# Reading a minibinder's interface with holo-[acyl-carrier-protein] synthase

Our target is holo-[acyl-carrier-protein] synthase from Laribacter hongkongensis: MIVGIGTDLAEVARFEQLLARHGQRVARRMLAAAELDEFARAADPARFLAKRFAAKEAFAKAAGTGVRAPVLLPAIAVTHDELGKPAFACSAVLHDWLTARGVQRMHVSISDERTHCLAFVVFEG

Our starting design is a minibinder of 75 residues: GIEYIVIGDDSDDDMAFLQEMVFLMAGLAPDTDATLIFIDDEDTGSLKVILPTPEGKRVALEESKDGEFSMWPLN

Predicted structure:
């Protein structure tokens, strides 16, 4: 049973400007600790952030709360399997909160073009 | 333009960064006219930003002392 859906569209240029003005501070506010090494090695840091932000905003929409405790950007990690398929890993607090709300499985798909990134999230109960 | 209303003591660098973050998270264009209310919450050590919308609704963004952001509607 679908218990939540969310989508978000993020413009890469917006993140280029944020990084230029504020540097690594931006990444620390948007990324889980587990994502920071991957970000440091990204060939296109702005696109990396745009994808992760879109995915986490879509997550927050699927949760129905928007980004507010415990659904916080650093509490949500985007992970990939060996084939590159994206998934989510959540902090223990966020995981328990989602479980209490009937979320058993989460799905994410991320697509990007030259100028924009799109994420789509489904929560299953 | 952007107007700032400050309650408590805070630095200009933090205000500029938080303004851009609240616009991003609220889905607003960077050049949106807005009035922002900044509140330095001494009890929690957090910094709150309130973005009143023209429709009379309000959105809050809070940065904890650990640097975590949360955003929610107030109305």
């Amino acid at each position: 049973m679908i218990v939540g859906i969310g989508t978000d569209l993020a413009e890469v240029a917006r993140f280029e400007q944020l990084l230029a003005r504020h540097g690594q501070r931006v990444a620390r506010r948007m990324l889980a600790a587990a994502e920071l090494d991957e970000f440091a090695r990204a060939a296109d840091p702005a696109r990396f952030l745009a994808k992760r932000f879109a995915a986490k905003e879509a997550f927050a929409k699927a949760a129905g709360t928007g980004v507010r405790a415990p659904v916080l950007l650093p509490a949500i990690a985007v992970t990939h399997d060996e084939l590159g398929k994206p998934a989510f890993a959540c902090s223990a607090v966020l995981h328990d909160w989602l479980t209490a709300r009937g979320v058993q499985r989460m799905h994410v798909s991320i697509s990007d073009e030259r100028t924009h990134c799109l994420a789509f999230v489904v929560f299953e109960g | 333009g952007i107007e700032y209303i400050v309650i408590g003591d805070d630095s200009d660098d933090d205000m500029a960064f938080l303004q851009e973050m609240v616009f991003l998270m609220a889905g607003l264009a960077p050049d949106t006219d807005a009035t922002l209310i900044f509140i330095d919450d001494e009890d929690t050590g957090s910094l709150k930003v309130i973005l009143p919308t023209p429709e009379g609704k309000r959105v809050a963004l809070e940065e904890s002392k650990d640097g975590e952001f949360s955003m929610w509607p107030l109305n």

Let's look at the site. A helical stretch of the target presents Arg14, Arg21, His22, Arg25 and Arg29 among the hydrophobic Phe15, Leu18, Val26 and Met30. Nearby lie the target's Phe53 and a loop carrying Val67, Arg68 and Leu72. The binder meets this surface mainly with helix 1, the loop after it, and strand 5.

Every structure and binding outcome I describe is computed, and none has been measured. We compare each mutant with the best design so far, which I call the reference, beginning with the starting design.

## E20K

The way I see it, E20K is a large loss for predicted binding. In the reference, Glu20 on binder helix 1 rests against the target's Leu18 and His22, hydrogen-bonds to that histidine and forms a salt bridge with Arg21. The mutant has no reliable pose, but lysine reverses the charge, and I infer that attraction to the arginine becomes repulsion.

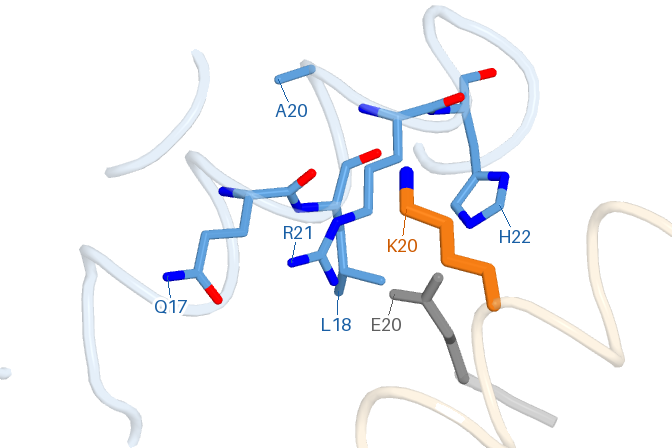
E20K is laid onto the earlier design's pose, with the old side chain gray, the new one orange, and target residues including Leu18, Arg21 and His22 blue. Throughout, dashed lines are the polar contacts of just the one model drawn; only those that persist from model to model count as bonds in the text.

## F17I and E68S

The mutant with F17I and E68S is expected to lose affinity for the target. Phe17 on binder helix 1 lies against the target's His22, Arg25, Val26 and Arg29, while Glu68 on strand 5 meets the target's Leu72. Both replacements are smaller and may cover less surface. With the pose uncertain and the edits made together, I cannot divide the blame.

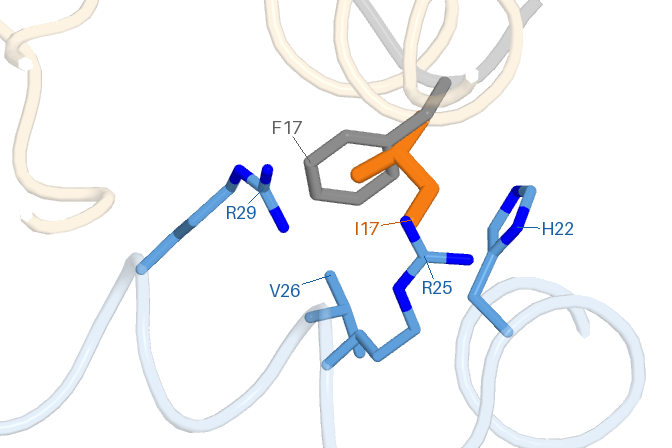
F17I is shown with the target's His22, Arg25, Val26 and Arg29.

## L28K

Should L28K be made, predicted recognition of the target deteriorates sharply. The binder's Leu28, in the loop after helix 1, hydrogen-bonds through its backbone to the target's Arg14, and the mutant cannot be placed with confidence. Lysine offers the same backbone, so that contact doesn't explain the loss. Perhaps leucine helps shape the loop, or positive charge is unwelcome here.

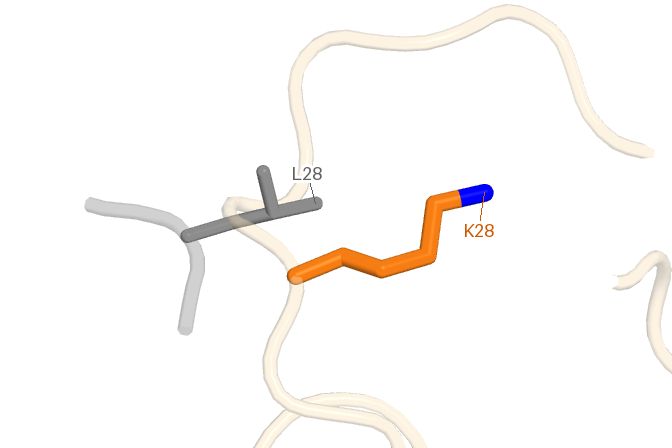
L28K is shown with no target residue close enough to be drawn.

## P30Q

For P30Q, relative to the reference, modelled binding deteriorates. Pro30, in the same binder loop, leans on the target's Arg14; with glutamine, no dependable arrangement emerges. Proline restricts the backbone, so I suspect that a flexible, polar replacement loosens the loop beside that arginine.

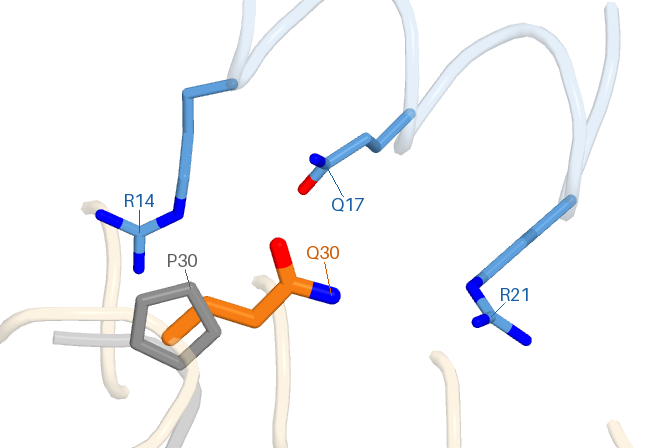
P30Q appears beside the target's Arg14, Gln17 and Arg21.

## W72K

Predicted binding with W72K roughly holds. Trp72 on binder strand 5 lies against the target's Arg68, whereas lysine finds no lasting partner. The binder's Met25 also loses touch with the target's Phe53. Apparently these contacts can go at little cost here, but with no gain either, the reference keeps tryptophan.

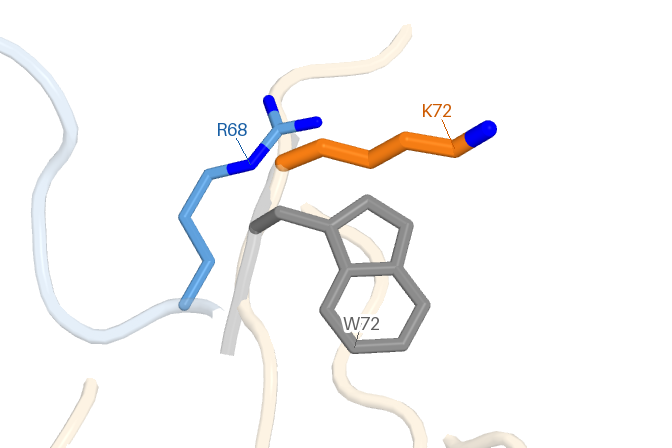
W72K is shown with the target's Arg68.

## L24D and A29M

As I read it, L24D with A29M is a heavy loss for computed binding. Leu24 on binder helix 1 nestles against the target's Arg14, Phe15 and Phe53, while Ala29 in the binder's loop only grazes that arginine. The mutant yields no trustworthy pose. Burying aspartate against aromatic rings would plausibly be costly, though the added bulk of methionine may contribute.

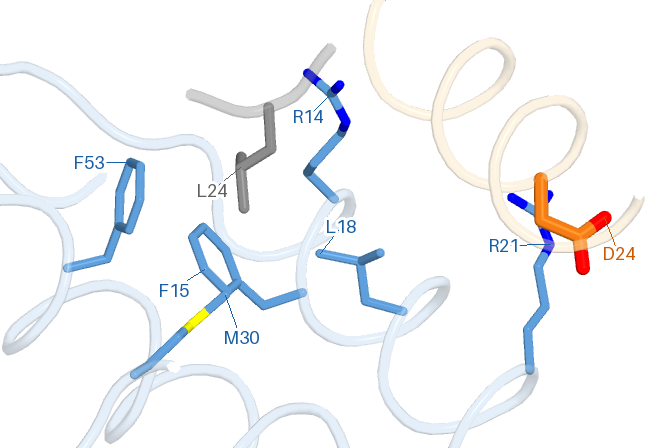
L24D is laid onto the earlier design's pose, among target residues including Arg14, Phe15 and Phe53.

## L28G and F69A

The mutant carrying L28G and F69A is predicted to lose much of its affinity. In the reference, the backbone of binder Leu28 bonds to the target's Arg14, and Phe69 on strand 5 covers the target's Arg29. The new contacts are too uncertain to read. Glycine may slacken the loop and alanine removes a broad packing surface, and either could matter.

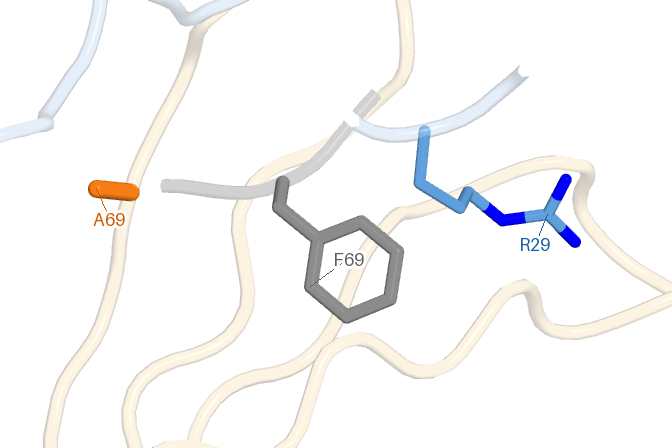
F69A is laid onto the earlier design's pose beside the target's Arg29.

## F69L

Should we make F69L, recognition of the target is expected to improve. Leucine on binder strand 5 rests against the target's Arg29, as phenylalanine does. Meanwhile Glu63 on strand 4, already paired with that arginine, gains a salt bridge to the target's Arg25. My inference is that a more compact hydrophobic side chain lets this region settle better. This mutant becomes the reference.

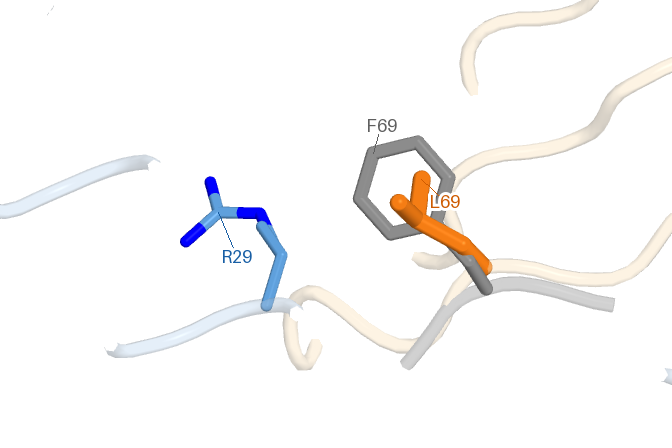
F69L is shown with the target's Arg29.

## F17V

With F17V, predicted binding falls far below that of our new reference. The ring of binder Phe17 spans the target's His22, Arg25, Val26 and Arg29, and with valine there is no convincing pose. Like the isoleucine we saw earlier, valine branches close to the backbone, which suits helices poorly, and it probably cannot reach across this patch.

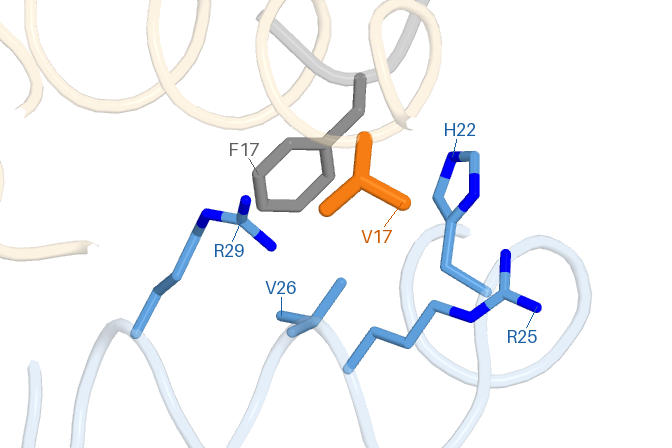
F17V appears among the target's His22, Arg25, Val26 and Arg29.

## E20D

Modelled binding with E20D improves. Aspartate on binder helix 1 keeps what glutamate has: packing with the target's Leu18 and His22, the hydrogen bond to that histidine, and the salt bridge to Arg21. The contacts alone therefore don't explain the gain, though a shorter side chain may give up less freedom on binding. We carry E20D forward with F69L.

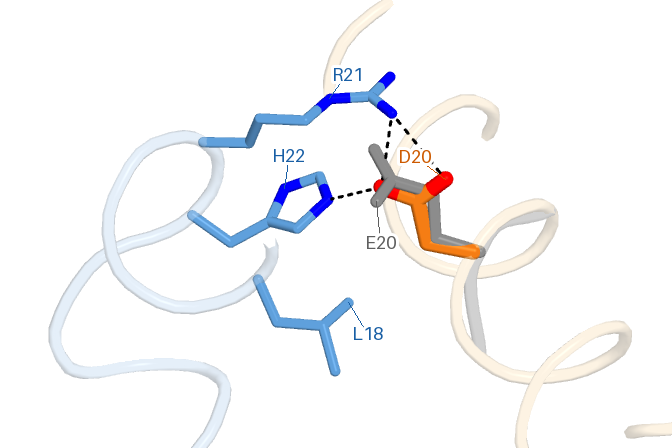
E20D is shown with the target's Leu18, Arg21 and His22.

## D10I and E68M

The way I see it, D10I with E68M is a large gain for predicted binding. Binder position 10, in a loop, has no persistent target contact before or after. On strand 5, Glu68 by now only brushes the target's Leu72, while methionine settles against both Leu72 and Pro74.

A nonpolar side chain on a nonpolar patch is an appealing explanation, but D10I could act indirectly, and neither edit is tested alone. Both join the reference.

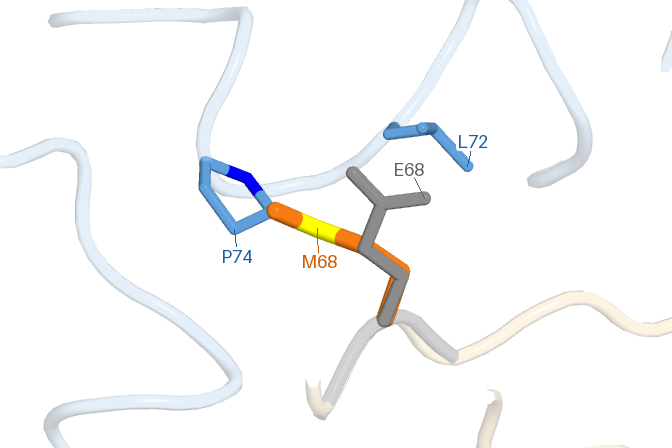
E68M appears beside the target's Leu72 and Pro74.

## D20W

The D20W mutant is expected to lose a great deal of affinity. Tryptophan on binder helix 1 contacts the target's Gln17 and Leu18 and hydrogen-bonds to the backbone of Arg14. It gives up aspartate's links to the target's Arg21 and His22, and binder Pro30 comes away from target Arg14. Taken with E20K, this suggests that the position needs an acid.

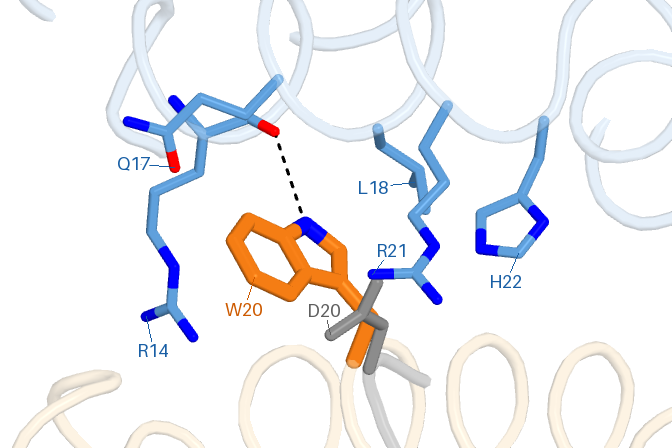
D20W is shown with the target's Arg14, Gln17, Leu18, Arg21 and His22.

## M25R and E63L

Should M25R and E63L be made together, computed recognition deteriorates severely. On binder helix 1, position 25 trades packing against the target's Phe53 and Val67 for a salt bridge with Glu57. On strand 4, position 63 loses its salt bridges to the target's Arg25 and Arg29 and simply rests on the latter.

The changes spread. Binder Met21 gains contact with target Leu18, and binder Met71 with target Phe53 and Val67. However, binder Phe17 leaves target Val26, and binder Gly67 and Leu69 let go of target Arg29. A charge in a hydrophobic spot may be shifting the interface, though this pair alone cannot establish that.

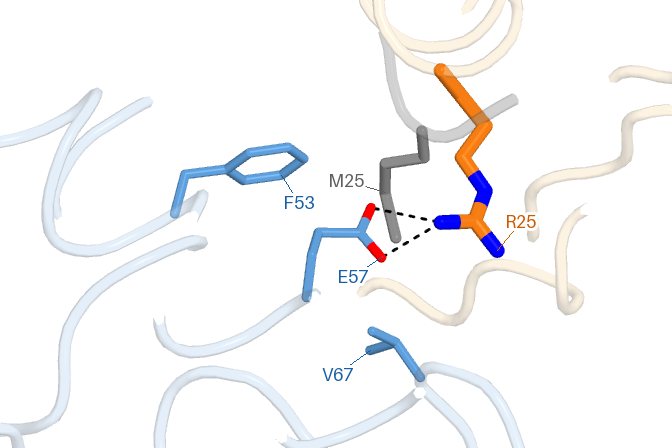
M25R appears with the target's Phe53, Glu57 and Val67.

## F23D and L69M

For F23D with L69M, predicted binding is far weaker than in the reference. Phe23 on binder helix 1 hardly reaches the target's Arg14, whereas Asp23 makes a backbone hydrogen bond to it. Met69 on strand 5 preserves the contact with target Arg29.

Elsewhere, binder Leu24 gains target Leu18, but binder Met21 and Met25 lose target Met30 and Phe53 respectively, and binder Leu28 loses its backbone bond to target Arg14. The helix may be seated differently, and I cannot pin that on either edit.

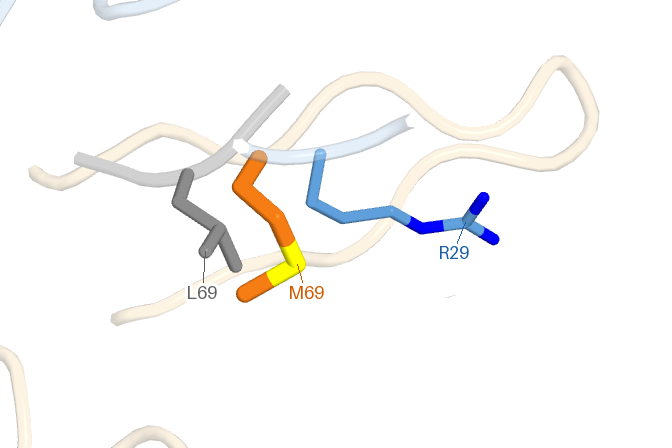
L69M is shown with the target's Arg29.

## D13E

Computed binding with D13E stays about level. Either acid at this position on binder helix 1 only skims the target's Arg25. The charge is conserved and the extra length finds no new partner, which probably explains why so little changes. The reference keeps Asp13.

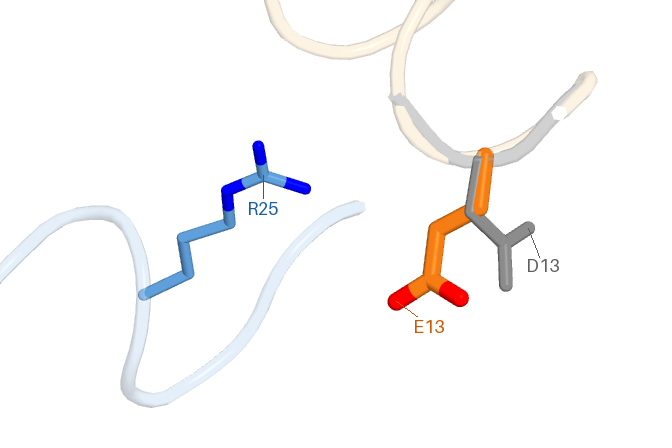
D13E appears near the target's Arg25.

## E63L

To my eye, E63L alone is essentially a non-event for predicted binding. Binder strand 4 exchanges its salt bridges with the target's Arg25 and Arg29 for glancing contact. Those bridges seem dispensable, perhaps because water competes for the charges. This points to M25R as the likely source of harm in the earlier pair. The reference retains Glu63.

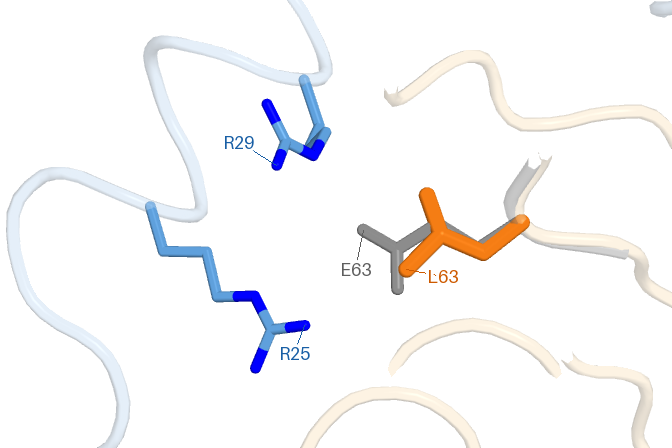
E63L is shown with the target's Arg25 and Arg29.

## L24M and M71Y

The mutant with L24M and M71Y is predicted to lose affinity. Met24 on binder helix 1 keeps leucine's contacts with the target's Arg14, Phe15 and Phe53 and adds Leu18 and Met30; binder Met21 also reaches target Leu18. On strand 5, Tyr71 preserves the backbone-to-backbone hydrogen bond with target Val67.

These contacts don't account for the loss, and either edit could be responsible. Notice that touching more of the target need not mean fitting it better.

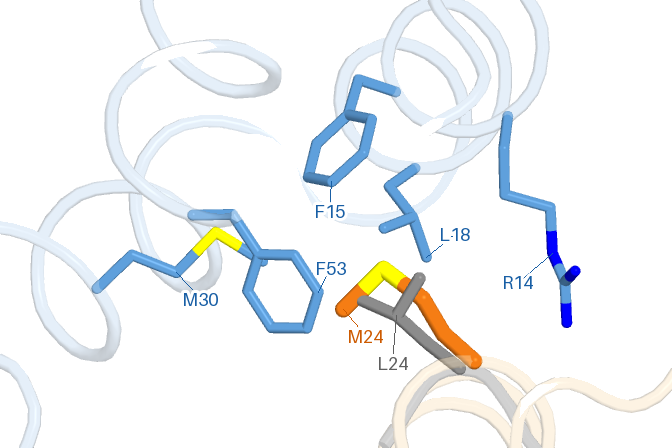
L24M appears among the target's Arg14, Phe15, Leu18, Met30 and Phe53.

## M21Y

Should M21Y be made, modelled recognition becomes much worse. Both methionine and tyrosine at this position on binder helix 1 lie against the target's Met30, so the contacts leave the result unexplained. One possibility is that a rigid ring with a polar tip fits poorly where methionine can bend.

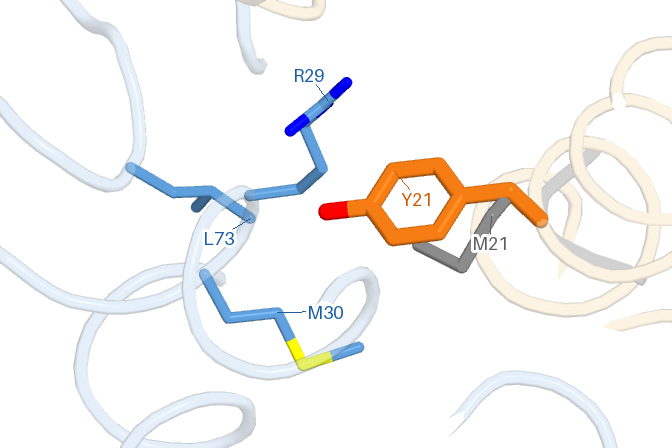
M21Y is shown with the target's Arg29, Met30 and Leu73.

## F17H

For F17H, relative to the reference, predicted binding deteriorates greatly. Histidine on binder helix 1 still meets the target's His22 and Arg25, and adds a hydrogen bond to that arginine, but loses Val26 and Arg29. Together with valine and, more tentatively, isoleucine, it suggests that this position needs a ring that is both broad and hydrophobic.

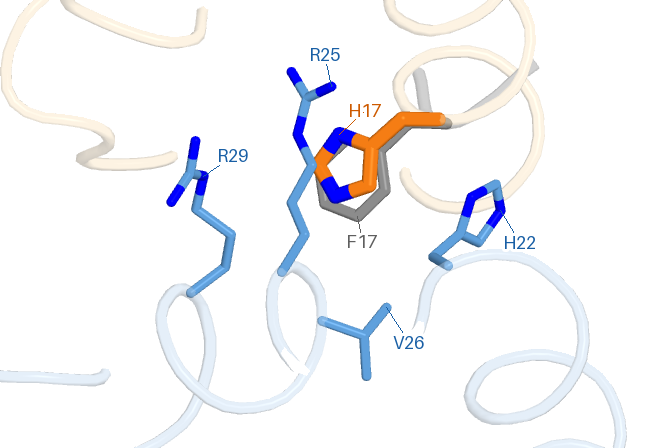
F17H appears with the target's His22, Arg25, Val26 and Arg29.

## D10I, E20D, E68M and F69L together

The best design overall carries D10I, E20D, E68M and F69L. It is predicted to bind far better than the starting design, and its interface is modelled with confidence.

Here is its sequence: GIEYIVIGDISDDDMAFLQDMVFLMAGLAPDTDATLIFIDDEDTGSLKVILPTPEGKRVALEESKDGMLSMWPLN

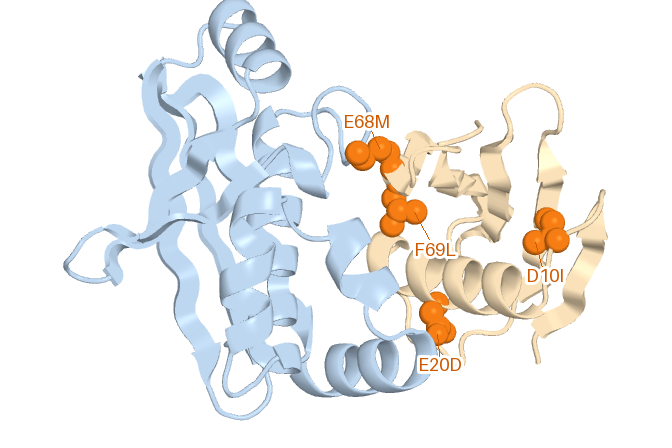
The whole final complex is shown with the target pale blue, the binder pale orange, and side chains that differ from the start as orange spheres.

So what does this target want? Along binder helix 1, the predictions favor phenylalanine at 17, spanning the target's His22, Arg25, Val26 and Arg29, and an acid at 20, preferably aspartate, facing its Arg21 and His22. They favor methionine at 21 against the target's Met30. On the evidence of paired edits, they also favor leucine at 24 and methionine at 25 around the target's Phe53. In the following binder loop, they favor keeping Leu28 and Pro30 beside the target's Arg14.

On binder strand 5, the favored design puts leucine at 69 against the target's Arg29 and methionine at 68 against its Leu72 and Pro74, although that methionine shares its credit with Ile10. The backbones of binder Gly67 and Met71 bond to the target's Arg29 and Val67, and binder Asp14 pairs with its Arg25, but no mutant isolates their value. Binder positions 13, 63 and 72 tolerate the edits tried.

The predictions argue against positive charge at binder positions 20, 25 and 28, bulky rings at 20 and 21, smaller or more polar side chains at 17, and probably an acid at 24. Even on this arginine-rich surface, they favor a well-placed acid surrounded by hydrophobic side chains of suitable size and shape.